Nanobody variants against a head-tail adaptor protein

The starting design is a nanobody that lays CDR3 and part of its framework across the strands of a head-tail adaptor protein, while CDR1 and CDR2 meet a neighbouring loop. All structures and outcomes here are a structural model's predictions, plausible but untested by experiment.

The target sequence is: MNLVFLDPGKLTARLELEMRTEMPDGQGGALESWAVLRSLWAAIEPVSEAFHERASAEGVTITHRVWLTWRSDIAAGMRFRKGRRILGIRTAMDPDETRRFIVCRCEEESL

The starting nanobody is: QVQLQESGGGLVQAGGSLRLSCTTSGFTSSFGTTNWFRQAPGEEREFVGAIDLVSGSTDYADSVKGRFTISRDNAKNTFYLQMNSLKTEDTAVYYCARQRRDSSGYNYLVWGQGTQVTVSS

Folding the sequences together gives this model.
Amino acid sequence: MNLVFLDPGKLTARLELEMRTEMPDGQGGALESWAVLRSLWAAIEPVSEAFHERASAEGVTITHRVWLTWRSDIAAGMRFRKGRRILGIRTAMDPDETRRFIVCRCEEESL
Amino acid sequence: QVQLQESGGGLVQAGGSLRLSCTTSGFTSSFGTTNWFRQAPGEEREFVGAIDLVSGSTDYADSVKGRFTISRDNAKNTFYLQMNSLKTEDTAVYYCARQRRDSSGYNYLVWGQGTQVTVSS
């Protein structure tokens, strides 16, 4: 049995979910920036330095796994913000395909 | 090419109601959310509410809960924001926005042009 269990009471971190955005400029082009889609509760799990994972993209170091209740709007290329901390989402997956949770493998940005 | 177009903005007295529409075209995916944001002069754009395209679940900013309702008409590719019990602080340009995935796999939030809502006392 490969079911994943996460206690919902462990979702104690408040994160801002952000996404790249294009603001129409009235001429068919766009300005790029980051928009806050919403705040959400999550569990932030540091990955130890000795066991830092690598995503399929060369040079990416996973520093954290971030657990949320399942949602369809989380994908690679988005990011979480907690105050000054930025956690870039490298992968987002349903760990047991039951649509109960989503696990984001993240790289924390310096600064 | 993807497009979103808001309509239905205007002048309304406090306590009144208004329904905004967001018509979408060119989107090839049904994942993610369709979102409503607003921006008052001199302020950052703020989240108003969203509807999840897979589950149909809605979510709202605390400032509008119980007053605003998002719905959709899939046959018309149109999303609605029903705004009731309007207050002067609801005055803003209202935007709809929806996720689009580029060829590299990154998701973008694509915006409409906005529609002005003005609530007078």

Numbering runs sequentially along each chain, without an antibody scheme. The binder's L109 lies against target M19 and L37, and its W111 covers T21, M23 and A35. On the more polar side, binder D52 hydrogen-bonds to target S72, and binder D59 forms a salt bridge with R38. Each variant is compared with the parent sequence, the best design so far.

What happens with V54Y in CDR2 and Y108E in CDR3? Predicted affinity falls. In the parent sequence, V54 touches target W70 and S72, and Y108 touches target R20 and E22. The variant cannot be placed reliably. Crowding at 54 or repulsion from E22 could contribute, but the two mutations cannot be judged separately.

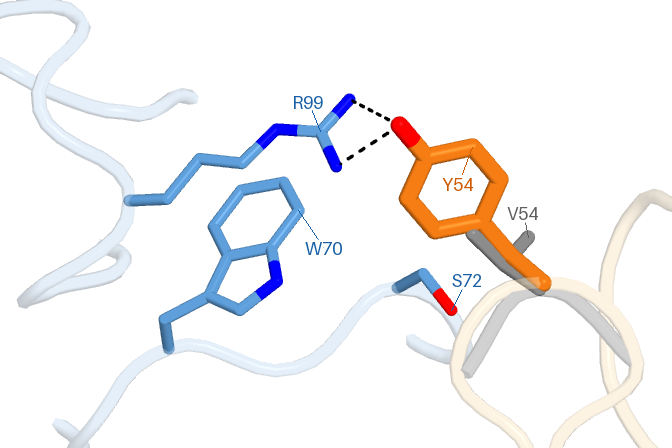
V54Y beside target W70 and S72, with the old side chain gray, the new one orange and target residues blue. Throughout, dashed lines are the polar contacts of just the one model drawn; only those that persist from model to model count as bonds in the text.

How does L109A in CDR3 fare? It is predicted to bind worse. No dependable pose emerges. Alanine could still make leucine's backbone hydrogen bonds to target R20 and T21, so the likelier cost is lost hydrophobic contact with M19 and L37.

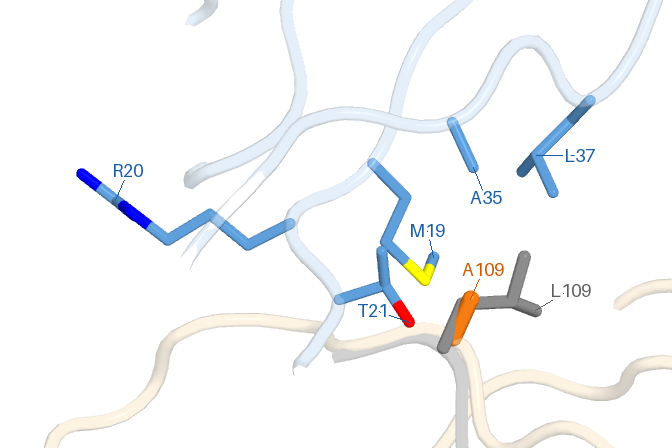
L109A among target M19, R20, T21 and L37.

What about N107L, also in CDR3? Predicted affinity is about the same, and the parent sequence stays. Leucine keeps asparagine's contact with target M19 and extends to A75 and M78, yet touching more surface brings no evident benefit.

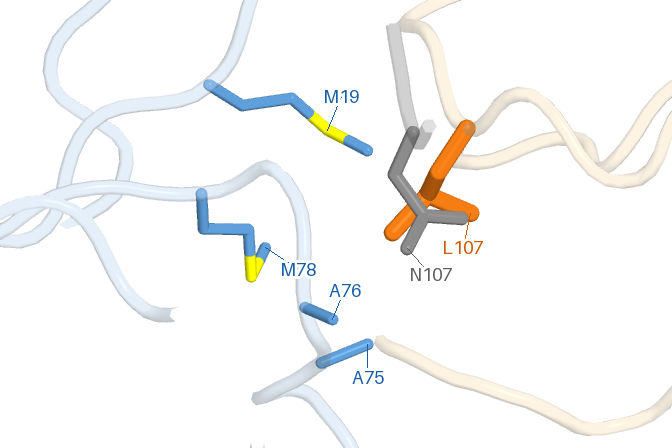
N107L near target M19, A75 and M78.

And if CDR3 takes Y108F and L109P together? Predicted affinity is lower. The variant's placement is uncertain. Proline lacks an amide hydrogen and restricts the backbone, which might disrupt the pairing of residue 109 with target R20, although removing tyrosine's hydroxyl near R20 and E22 may also matter.

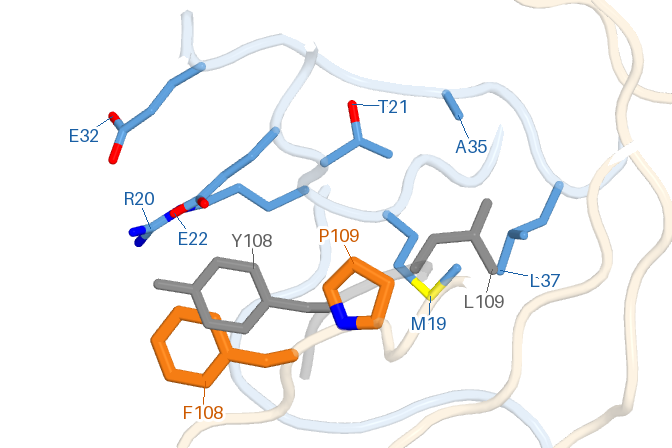
Y108F and L109P with target M19, R20, E22 and L37.

What follows from D59E in CDR2 with Y108L in CDR3? Predicted affinity rises, and this becomes the parent sequence. The longer glutamate keeps the salt bridge to target R38 and also reaches R71. Leucine retains tyrosine's contacts with target R20 and E22, and binder T33 gains a hydrogen bond to R38. Added charge pairing is a plausible reason, but neither mutation is tested alone.

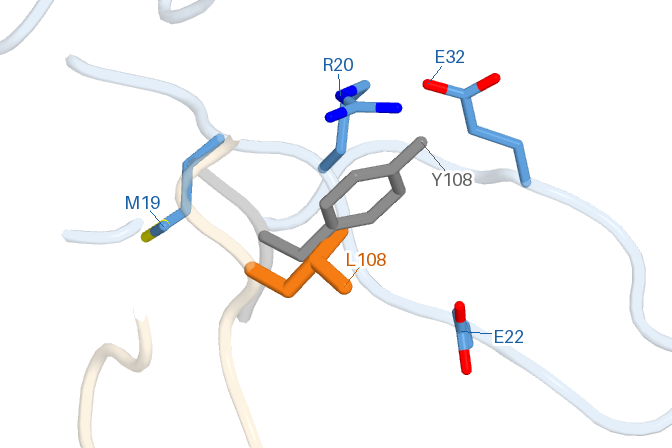
Y108L beside target R20 and E22.

What does T33D do in CDR1? It is predicted to bind better and is carried forward. Threonine hydrogen-bonds to target R38 and touches D73, whereas aspartate forms salt bridges with R38 and R71. That attraction appears to outweigh the like charge of nearby D73. The pose also shifts: binder F31 meets target D73, binder N35 trades its hydrogen bond to R38 for one to the L37 backbone, and binder F37 moves from target L37 to A35. Binder G32 loses its bond to the S72 backbone.

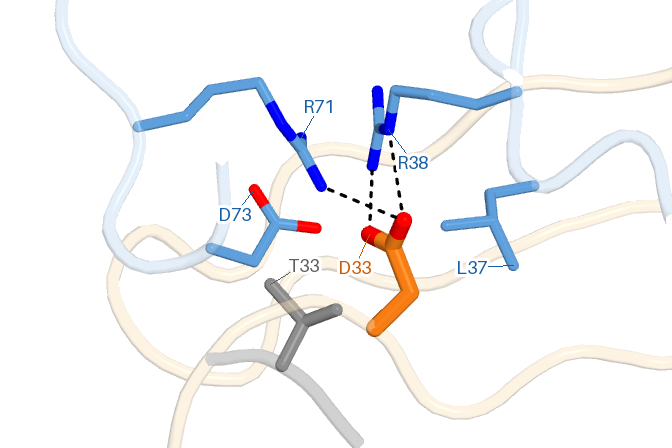
T33D with target R38, R71 and D73.

How does the design respond to R101N in CDR3? Predicted affinity falls sharply. Arginine only grazes target S72, and asparagine makes no lasting contact, so direct contacts explain little. The effect may be indirect: binder F31 and G32 lose contacts with the target's S72 and D73 loop, even as L109 regains backbone hydrogen bonds to target R20 and T21.

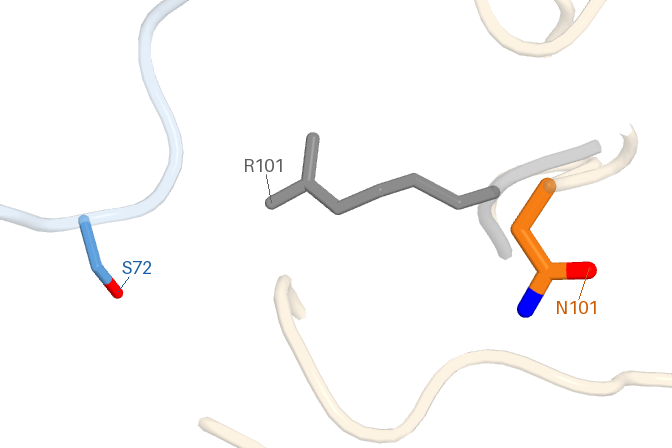
R101N near target S72.

What if CDR3 carries an aromatic ring through L109F? Predicted affinity is much lower. Leucine now nestles among target M19, T21 and L37, and the phenylalanine variant finds no convincing fit. Taken with the alanine result, this suggests a patch that selects for size and shape as well as hydrophobicity.

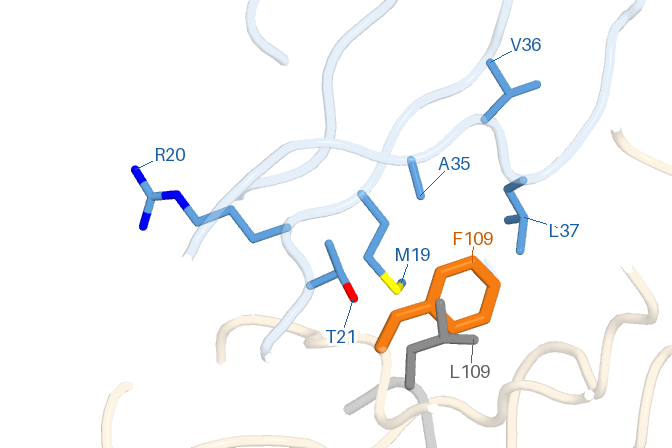
L109F among target M19, T21 and L37.

Where does F31T in CDR1 lead? The variant is predicted to bind far worse. Phenylalanine rests against target S72 and D73, while the smaller threonine holds no consistent contact. The binder shifts, its N35 returning to target R38 and its F37 to L37, and its E59 pairing with R71. The ring probably helps hold the parent's orientation.

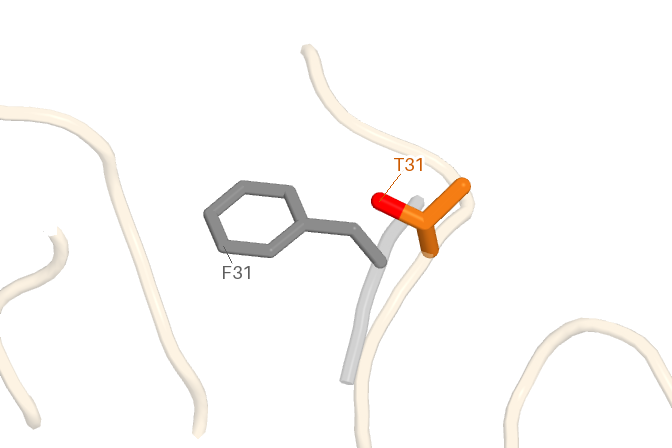
F31T, with the old binder superimposed on the new pose.

What comes of N35V, further along CDR1? Predicted affinity falls steeply. The complex has no trustworthy arrangement to inspect. Valine's side chain cannot replace asparagine's hydrogen bond to the backbone of target L37, which may account for the loss.

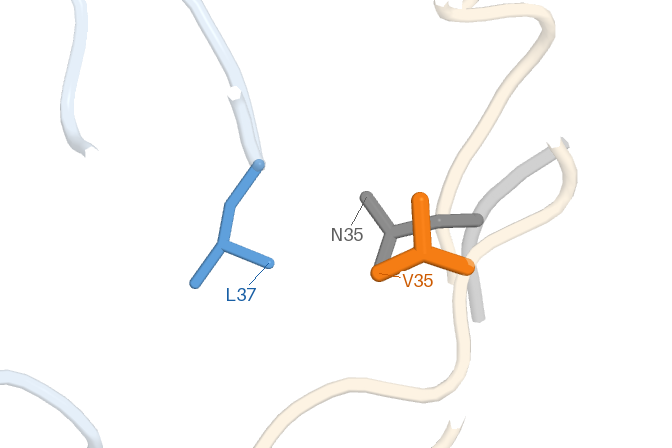
N35V beside target L37.

What happens when E59Q removes a charge from CDR2? Predicted affinity is higher, and Q59 joins the parent sequence. By this stage, glutamate pairs with target R14 and leans on R38. Glutamine gives up that salt bridge, stays against R38, and adds contact with S39, including a hydrogen bond to its backbone. Binder F47 loses contact with R38. With binder D33 already pairing with R38 and R71, an amide able to donate a hydrogen bond may suit this spot better than another acid.

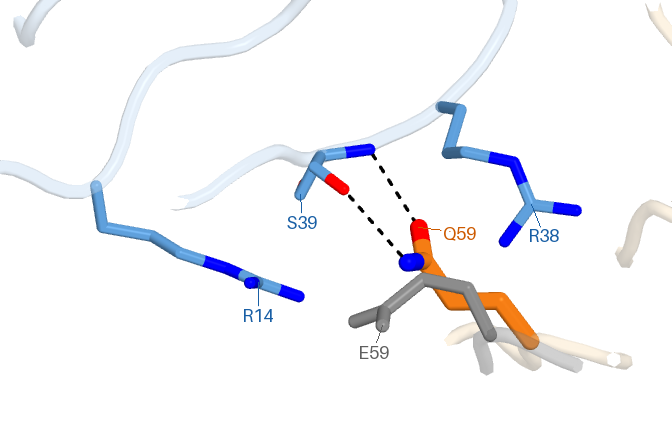
E59Q with target R14, R38 and S39.

How do T58E in CDR2 and L109T in CDR3 perform together? They are predicted to make binding much worse. T58 scarcely reaches target R38, whereas L109 contacts M19, T21 and L37. A small polar residue plausibly suits that patch poorly, but the variant has no reliable pose, and T58E could share the blame.

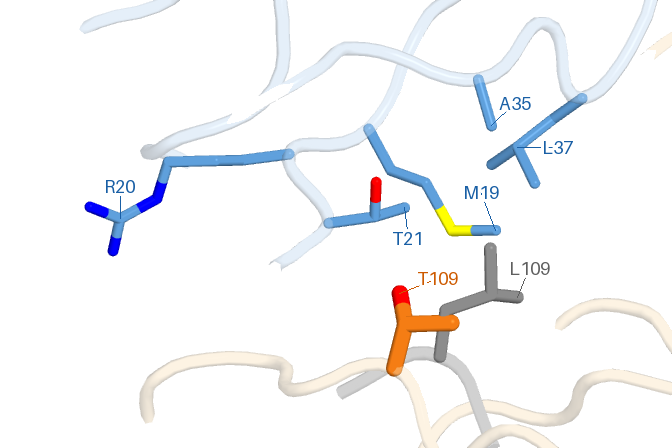
L109T among target M19, T21 and L37.

What is the effect of I51Y in CDR2? Predicted affinity is essentially unchanged, so the parent sequence keeps isoleucine. I51 only brushes target R38, and tyrosine makes no sustained contact. The backbone hydrogen bond from binder S57 to R38 disappears at little apparent cost.

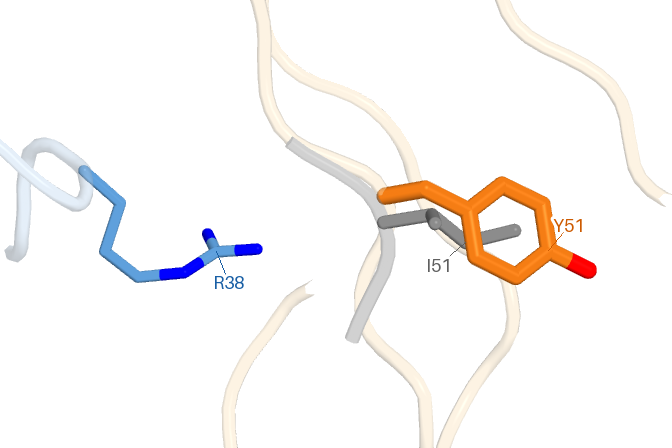
I51Y near target R38.

What about D33A and N35S together in CDR1? Predicted affinity is far lower. The binder's position becomes uncertain. Alanine cannot form aspartate's salt bridges with target R38 and R71, and serine may be too short to reach the L37 backbone as asparagine does. Either loss, or both, could be responsible.

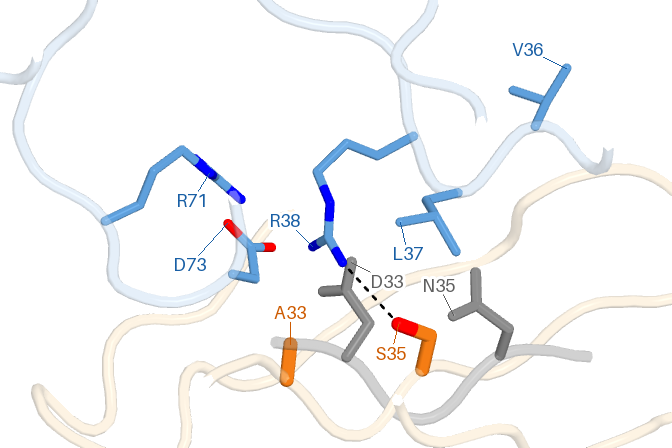
D33A and N35S with target L37, R38, R71 and D73.

How does swapping acid for amide play out in CDR2 with D52N? Predicted affinity falls a long way. In the parent sequence, D52 now forms a salt bridge with target R71, while asparagine merely skims S72. The pose shifts, and binder D33 also loses R71, while G32 and N35 lose their hydrogen bonds to target S72 and L37. Since the side chains are similar in size, charge is the likely difference.

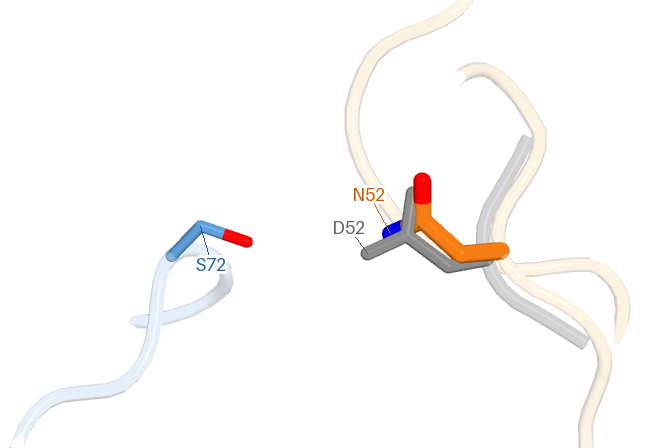
D52N near target S72, with the old binder superimposed on the new pose.

And D52S at the same position? It too is predicted to bind far worse. Serine loses the bridge to target R71 and finds no stable partner, and binder F31 and G32 lose their contacts with S72. Both neutral replacements point to a need for negative charge here.

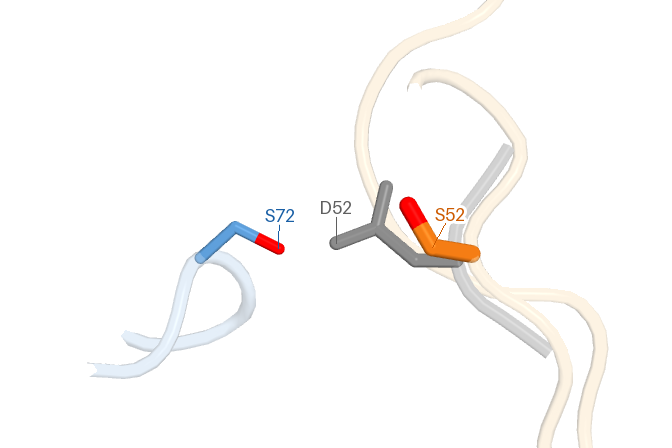
D52S near target S72, with the old binder superimposed on the new pose.

The best design overall carries T33D, D59Q and Y108L relative to the start. It is predicted to bind far better than the starting design, with a confidently modelled interface.

Its sequence is: QVQLQESGGGLVQAGGSLRLSCTTSGFTSSFGDTNWFRQAPGEEREFVGAIDLVSGSTQYADSVKGRFTISRDNAKNTFYLQMNSLKTEDTAVYYCARQRRDSSGYNLLVWGQGTQVTVSS

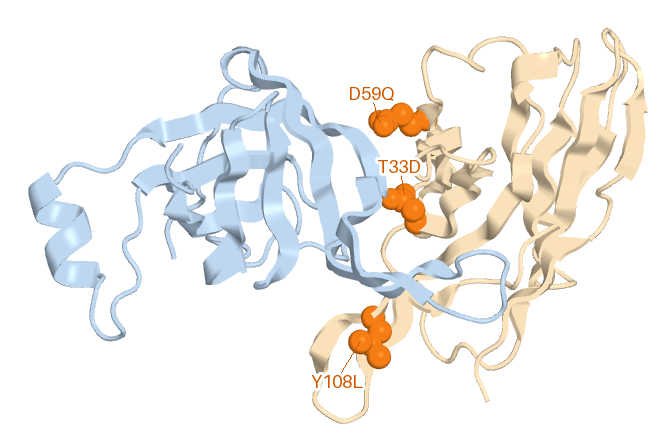
The final complex, with the target pale blue, the binder pale orange and the side chains that differ from the start as orange spheres.

What, then, does this target want from a binder? The predictions favor aspartates at binder positions 33 and 52, facing the target's R38 and R71 patch, and amides at 35 and 59 that hydrogen-bond to the target backbone at L37 and S39. They favor phenylalanine at 31 against the target's S72 and D73, and leucine at 109 among M19, T21 and L37, with framework F37, F47 and W111 covering the adjacent strand surface. Leucine is accommodated at 108, and 51 and 107 tolerate the replacements tried. The predictions argue against neutralizing D52, shrinking F31, making 35 nonpolar or changing the size of L109. They also favor keeping R101, despite how little of the target it touches.